Designing a nanobody against the toxin Doc

This site asks a binder to handle opposite charges and nonpolar surface within one small area. On the toxin Doc from Isoptericola, a basic stretch lies beside a helix bearing both acidic and hydrophobic side chains, and any group that gives up water to sit there needs a suitable partner.

Target: MTALPTHADTLAICRRFGWHEREPGALLHVLSRPAGRQFGVELFPGVHAKAAALMDTVNRLHPLVDGNKRLSWILVLRTYQLAGLHIEADDDQAEVFVLTVAGPHLSVERIAEWLADHCQSGPSIKG

Starting nanobody: QVQLQESGGGLVQAGGSLRLSCAASGNTDSLGSMGWYRQAPGKEREFVAAISRRGTTRYADSVKGRFTISRDNAKNTVYLQMNSLKPEDTAVYYCASFLPDYWGQGTQVTVSS

Here is the predicted structure of the unmutated complex.
């Protein structure tokens, strides 16, 4: 079972950066989408699909007044951290990728493929 | 605070070229990666191209080979050179930044057949 960032974790991140929900419950709504099921089957099975769905949903629904692109990336990194994994991409690669996702032309499957290609076991060494 | 201002849009014949500019003003010391997006009437906004501070680029498949994104870090300006324009390229073009997380107001590009 793949863990997702909790609502409490997400609120803590937003407090640290001074980011505010556009309306009450917006973050809960966004966080529920990647965990979705239909007919008992996960809509987004596995860490890559769940992280991709989370990233897509945040950038599509804009739950915050400001900081949505940055939040989407932080939540992806947290999802991999919870699974004992990390994303291995330099800042340039990560930033331009987030910009690619912020214009909804990539499917969740294509987002998941990029994330899987840049994923490694263990915690991130980048400090 | 950073503000993004697009310019260079207009009416152009199919097969023609335009160059869009996105000038960033304000506290640009930490200005990071920048991108271009477009939105045609009745459609969702879509990604066009992005460029990092150091020049790493990505393009949407629909514009590869025709559009070139570039930047001048000294002027805090990002450019989109659009060649071989098609009527399908007609849209409002928006500039956006990742760090900080801002969007411009848009500039209209109309490609006539």
């Amino acid at each position: 079972m793949t863990a997702l960032p909790t609502h409490a974790d997400t609120l803590a991140i937003c407090r640290r950066f001074g980011w505010h929900e556009r309306e009450p419950g917006a973050l809960l709504h966004v966080l529920s989408r990647p965990a979705g099921r239909q007919f008992g089957v996960e809509l987004f099975p596995g860490v890559h699909a769940k992280a991709a769905a989370l990233m897509d949903t945040v950038n599509r629904l804009h739950p915050l007044v400001d900081g949505n692109k940055r939040l989407s990336w932080i939540l992806v990194l947290r999802t991999y951290q919870l699974a004992g994994l990390h994303i291995e991409a330099d800042d340039d690669q990560a930033e331009v990728f987030v910009l690619t996702v912020a214009g909804p032309h990539l499917s969740v499957e294509r987002i998941a493929e990029w994330l899987a290609d840049h994923c490694q076991s263990g915690p991130s060494i980048k400090g | 605070q950073v503000q993004l201002q697009e310019s260079g849009g207009g009416l152009v014949q199919a097969g023609g070229s335009l160059r869009l500019s996105c000038a960033a003003s304000g506290n640009t010391d930490s200005l990071g990666s920048m991108g271009w997006y477009r939105q045609a009437p009745g459609k969702e906004r879509e990604f066009v191209a992005a460029i990092s501070r150091r020049g790493t680029t990505r393009y949407a498949d629909s514009v590869k080979g025709r559009f070139t994104i570039s930047r001048d870090n000294a002027k805090n300006t990002v450019y989109l050179q659009m060649n071989s324009l098609k009527p399908e390229d007609t849209a409002v073009y928006y500039c956006a930044s990742f760090l900080p997380d801002y969007w411009g107001q848009g500039t209209q590009v109309t490609v006539s057949s």

Numbering runs sequentially along each chain, not by an antibody scheme. The target's K69 and R70 are the basic pair, while the helix carries D92, E95, V96, V98, L99 and T100. All structures and binding effects here come from computation rather than measurement. Substitutions are always in the binder, and each mutant is compared with the baseline, the best design so far.

1. F98E replaces a CDR3 ring that rests against the target's K69, R70, E95, V98 and L99. Where it is made, predicted affinity falls steeply, and no reliable pose emerges. A carboxylate probably cannot replace the ring's broad nonpolar contact.

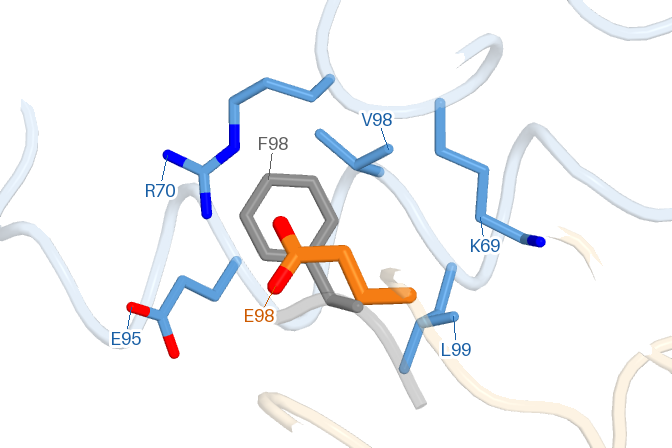
F98E near the target's K69, R70, E95, V98 and L99, with the old side chain gray, the new one orange and target residues blue. In every panel, a dashed line is a polar contact in that particular model; the text follows the consensus of the predictions, so the two can differ.

2. D101S and Y102F come together in CDR3. D101 forms a salt bridge with the target's K69 and hydrogen bonds to the backbone of N68 and K69; Y102 only grazes K69. Seemingly, this mutant's predicted affinity is far lower than the baseline's. Its placement is uncertain, and the pair alone cannot tell us which substitution matters.

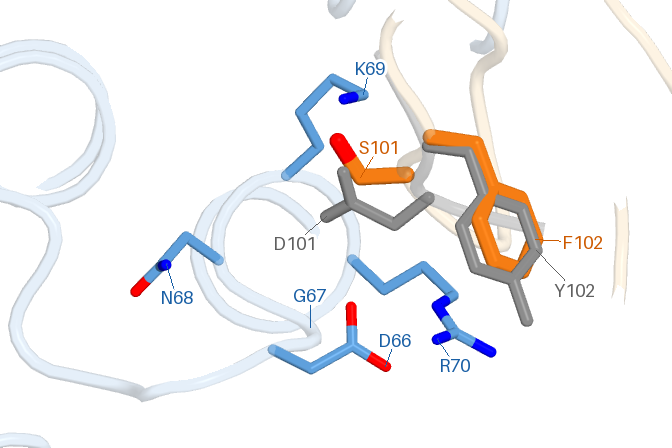
D101S and Y102F laid onto the baseline pose, near target residues D66 to R70.

3. D101S alone removes the carboxylate paired with the target's K69. Computed for it: much weaker binding, with no dependable pose. It suffices for a large loss without Y102F, perhaps because serine is short and uncharged.

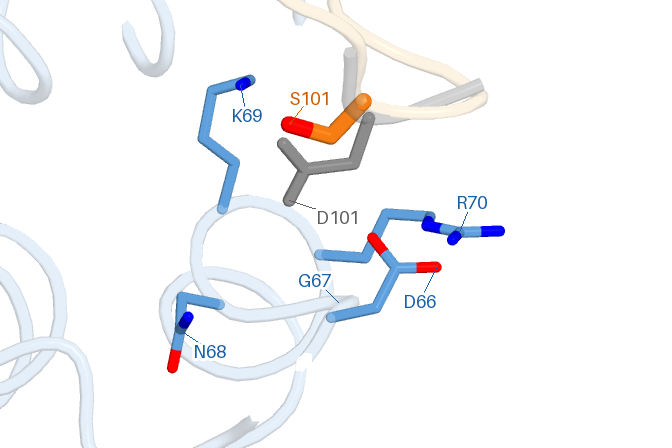
D101S laid onto the baseline pose, near target residues D66 to R70.

4. T56N alters a CDR2 residue that brushes the target's D92 and V96, while D101K reverses the charge facing K69. With both, modelled affinity drops sharply and the pose is unresolved. Repulsion between lysines is plausible, though T56N's share is unknown.

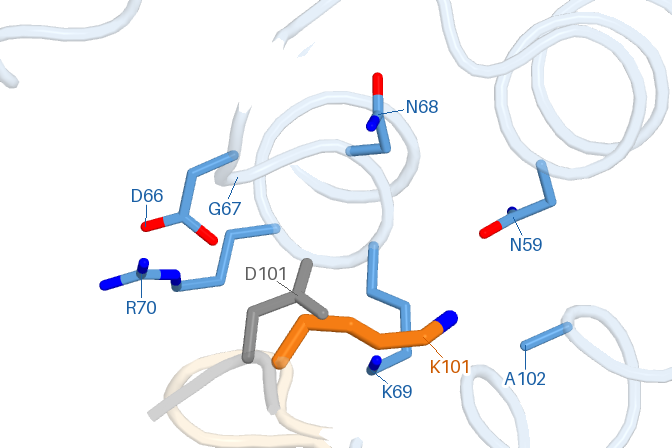
D101K laid onto the baseline pose, near the target's N59, D66 to R70 and A102.

5. D101N swaps the same salt-bridging acid for its amide. Predicted affinity appears far below the baseline's, and no trustworthy pose is found. Asparagine keeps the size and can still hydrogen bond, so the negative charge seems to be what counts.

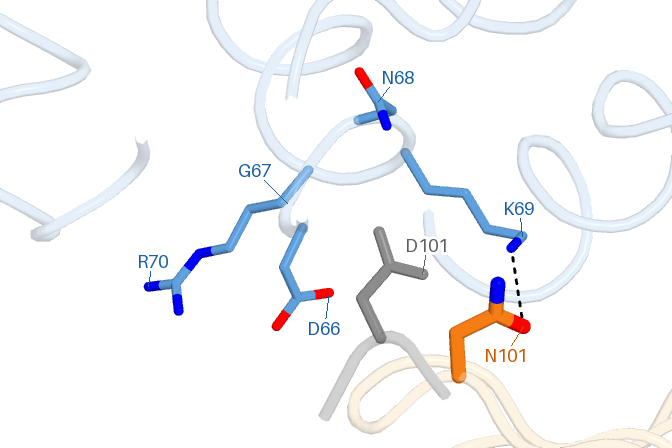
D101N near target residues D66 to R70.

6. S52Y enlarges a CDR2 serine that hydrogen bonds to the target's D92. The calculation gives much weaker binding and no settled pose. Tyrosine retains a hydroxyl but holds it much farther out, and its ring probably crowds the helix.

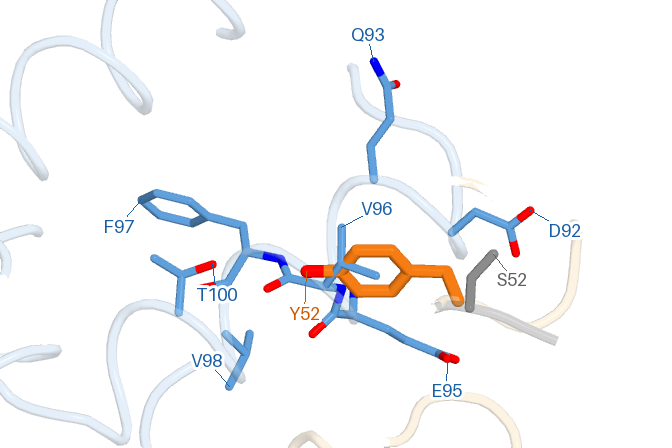
S52Y laid onto the baseline pose, near the target's D92, Q93, E95 to V98 and T100.

7. T56I replaces the threonine skimming the target's D92 and V96. Here predicted affinity climbs greatly, and this mutant becomes the baseline. I56 still touches both only lightly. Elsewhere, the binder's D101 gains a hydrogen bond to the backbone of target R70 and eases away from D66, while binder R58 loses its bond to target T100. The local contacts do not explain so large a gain.

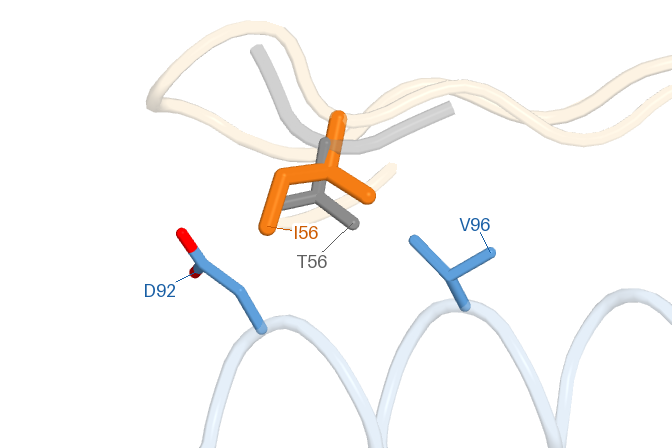
T56I near the target's D92 and V96.

8. R53G and I56V shrink CDR2 residues in light contact with the target's D92 and, for I56, V96. This mutant's computed affinity is lower than the baseline's. V56 settles against D92, but the binder's D101 loses its hold on target R70 and again approaches the like-charged D66. That shift may account for the loss, which cannot be assigned to either substitution.

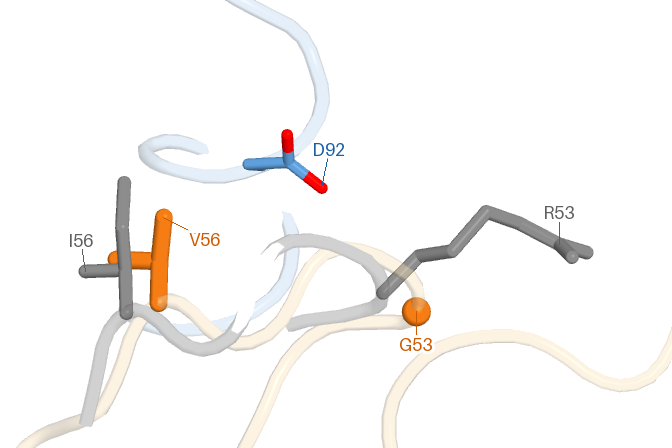
I56V and R53G near the target's D92.

9. A50W replaces a methyl group lying against the target's L99. Computed for this substitution: far weaker binding, without a credible pose. A hydrophobic neighbor need not welcome a larger hydrophobe; there is probably no room for an indole.

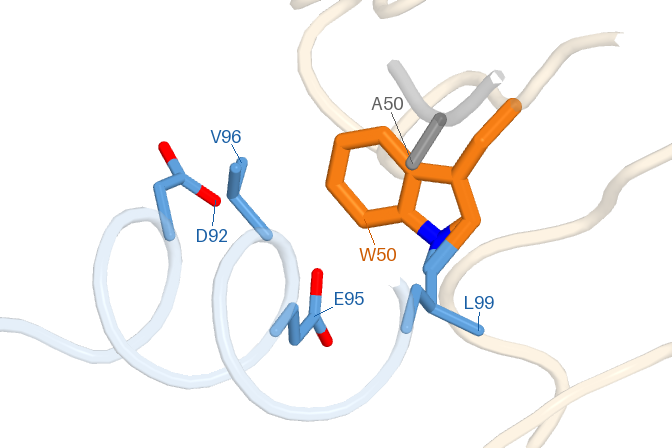
A50W near the target's D92, E95, V96 and L99.

10. R58N shortens a CDR2 arginine leaning on the target's V96. Where it is made, modelled affinity rises, and it is carried forward. N58 gives up V96 and hydrogen bonds to target T100, restoring a link lost with T56I. A short amide may suit that hydroxyl better than a long, flexible cation.

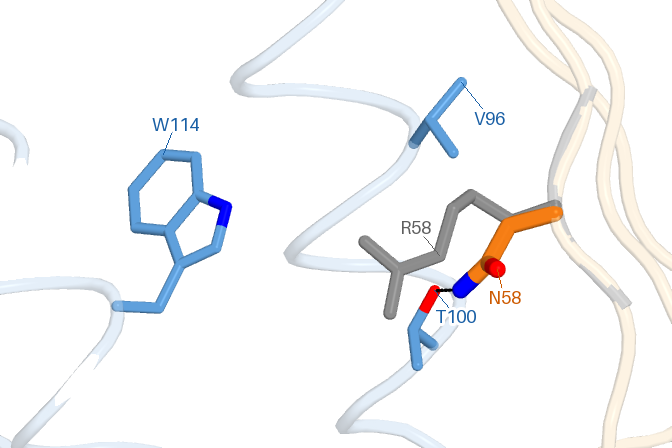
R58N near the target's V96, T100 and W114.

11. S33A and P100S are made together. S33, in CDR1, hydrogen bonds to the target's E95 through both side chain and backbone; P100, in CDR3, has no lasting target contact. Seemingly, predicted affinity is higher than the baseline's, and both are kept. A33 retains the backbone bond, while S100 and the binder's L99 and D101 gain backbone bonds to target K69, R70 and D66, respectively. Removing proline frees a backbone NH and may let the loop resettle, but neither substitution is tested alone.

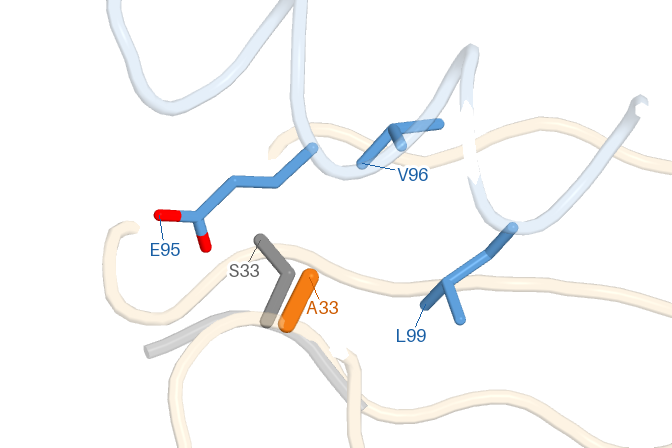
S33A near the target's E95, V96 and L99.

12. F98K puts a cation in place of the ring lodged among the target's K69, R70, E95, V98 and L99. The prediction is much weaker binding. K98 forms a salt bridge with E95 but loses the ring's other contacts, and the binder's L99 stops pressing on R70. An ion pair is apparently poor compensation for that packing.

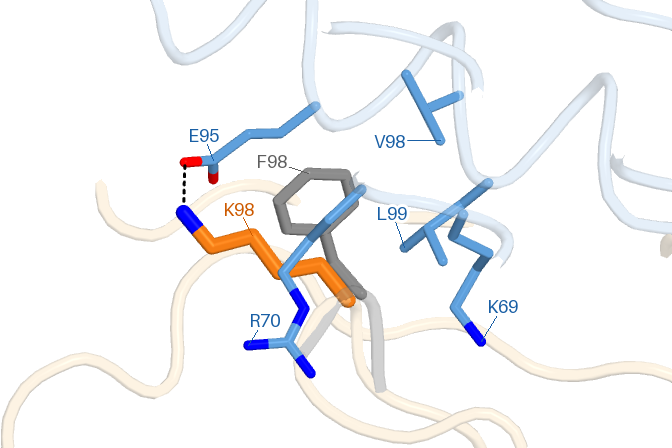
F98K near the target's K69, R70, E95, V98 and L99.

13. M34T and G35E change CDR1 residues that just reach the target's L99. With both, expected affinity falls a long way. E35 contacts L99 and hydrogen bonds to target T100, but the binder's framework F47 loses L99, T100 and H105. The added bulk may pry that patch apart, although M34T could contribute.

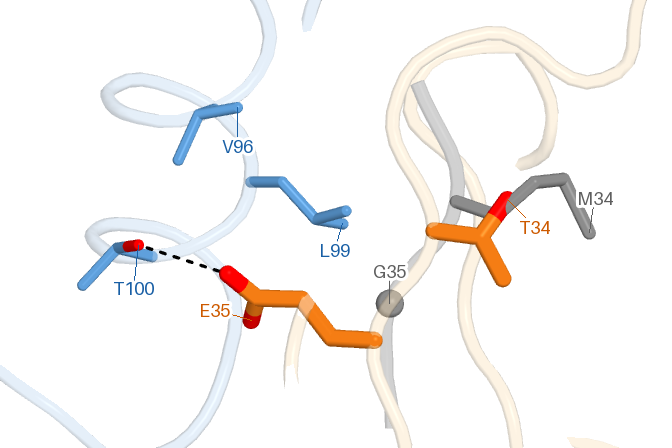
G35E and M34T near the target's V96, L99 and T100.

14. L99S changes the binder's own L99, which lies against target R70 and bonds to it through the backbone. Predicted affinity seems about the same, so the baseline stands. Serine keeps both interactions, suggesting that the main chain matters most here.

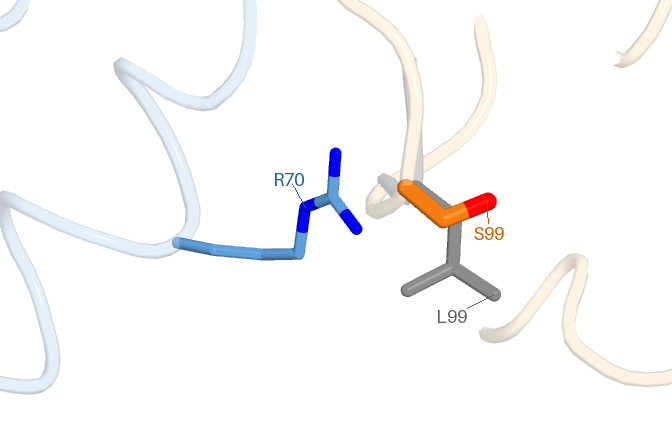
L99S near the target's R70.

15. G35Q adds a neutral side chain to the glycine at the edge of the target's L99. Computed for it: far weaker binding, with no clear pose. Both glutamine and glutamate accompany large losses here, so size is a likelier cause than charge.

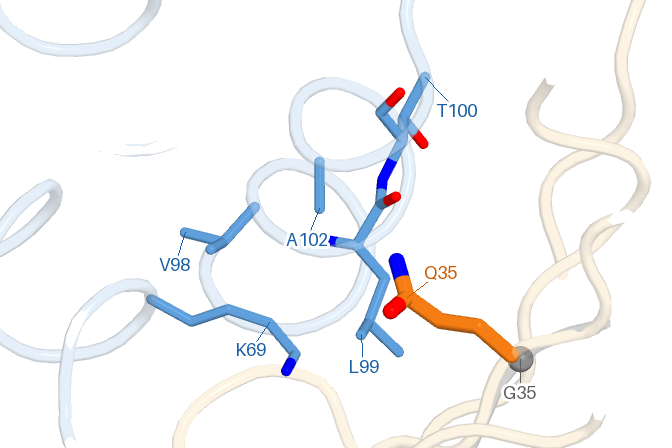
G35Q laid onto the baseline pose, near the target's K69, V98, L99, T100 and A102.

16. R54N removes a CDR2 arginine that forms salt bridges with the target's D90 and D92. Modelled affinity is essentially preserved, and the baseline stays. N54 hydrogen bonds to D92 instead. The bridges may be worth little because water competes for them.

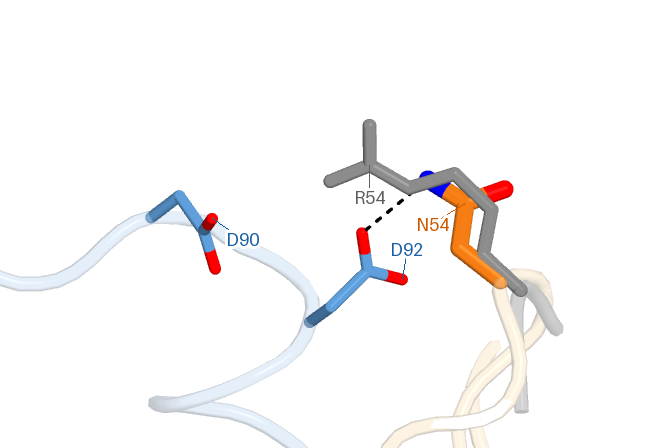
R54N near the target's D90 and D92.

17. R54H replaces the same arginine, paired with the target's D90 and D92. Its predicted affinity looks much like the baseline's, and it is not kept. H54 hydrogen bonds to D92, while the binder's S52 loses its bond there. A polar partner at 54 seems sufficient.

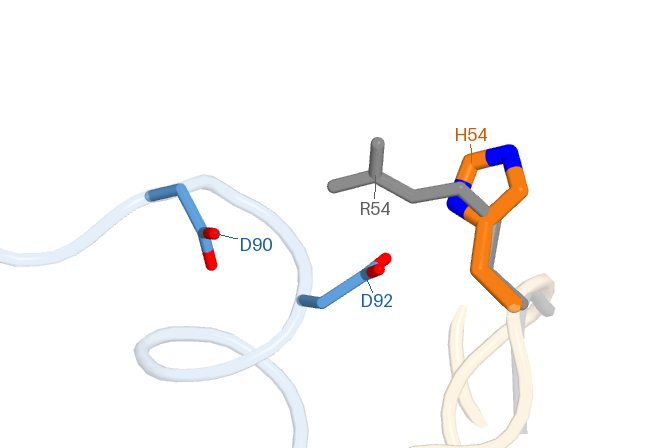
R54H near the target's D90 and D92.

18. T57I alters a CDR2 threonine in faint contact with the target's V96. The computed result is roughly unaltered binding, leaving the baseline in place. I57 stays peripheral; the binder's I56 gains contact with V96 and its F47 loses target H105, changes that may offset each other.

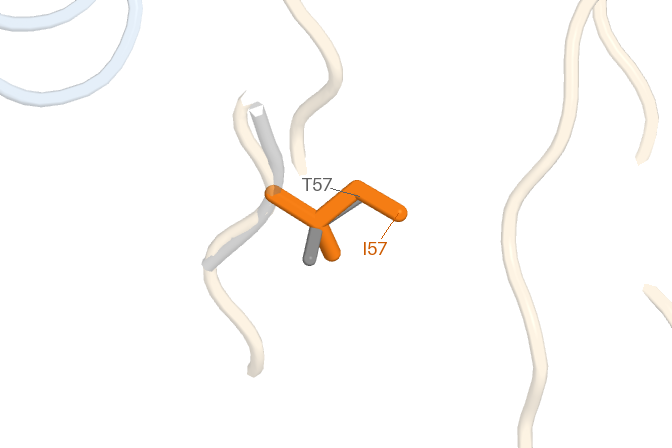
T57I, with no target residue close enough to draw.

19. F98E, now on the current baseline, again replaces the ring against the target's K69, R70, E95, V98 and L99. Predicted affinity plunges. E98 contacts only E95 and L99, placing acid beside acid, and a new salt bridge from binder R53 to E95 does not rescue it. Since lysine also fares badly, losing the ring is probably the main cost.

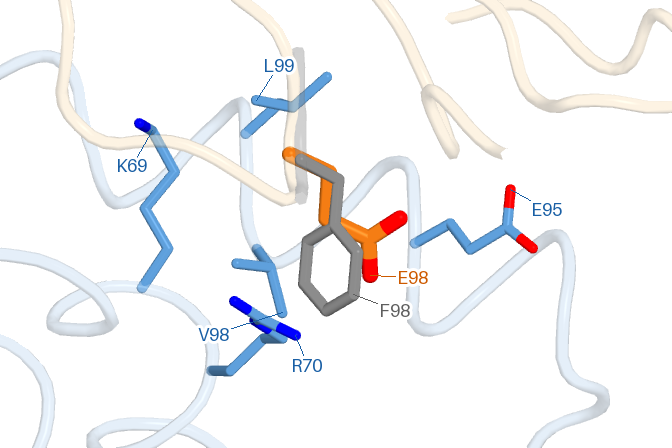
F98E near the target's K69, R70, E95, V98 and L99.

The best design overall is mutant 11, carrying S33A, T56I, R58N and P100S. It is predicted to bind far better than the starting nanobody, with a confidently modelled interface.

Final nanobody: QVQLQESGGGLVQAGGSLRLSCAASGNTDSLGAMGWYRQAPGKEREFVAAISRRGITNYADSVKGRFTISRDNAKNTVYLQMNSLKPEDTAVYYCASFLSDYWGQGTQVTVSS

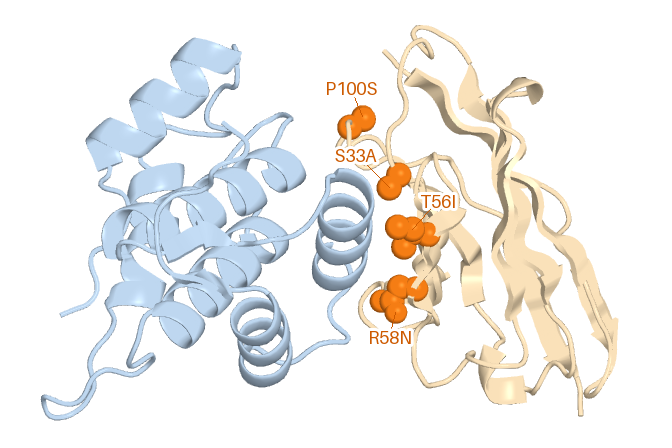
The final complex, with the target pale blue, the binder pale orange and side chains that differ from the start as orange spheres.

What does this target want? The predictions favor a binder anchored by CDR3: phenylalanine at 98 against the target's K69, R70, E95, V98 and L99, aspartate at 101 paired with K69, and backbone hydrogen bonds alongside. Facing the helix, they favor small residues at 35, 50 and 52, isoleucine at 56 and asparagine at 58 for target T100. Alanine at 33 and serine at 100 are favored as a pair. The framework's Y37 and F47, never varied, cover the surface around target L99 and G103.

Binder positions 54, 57 and 99 tolerate the substitutions tried. The changes to avoid are a charge at 98, loss of the acid at 101, and bulk at 35, 50 or 52, even when it offers a new salt bridge or hydrogen bond.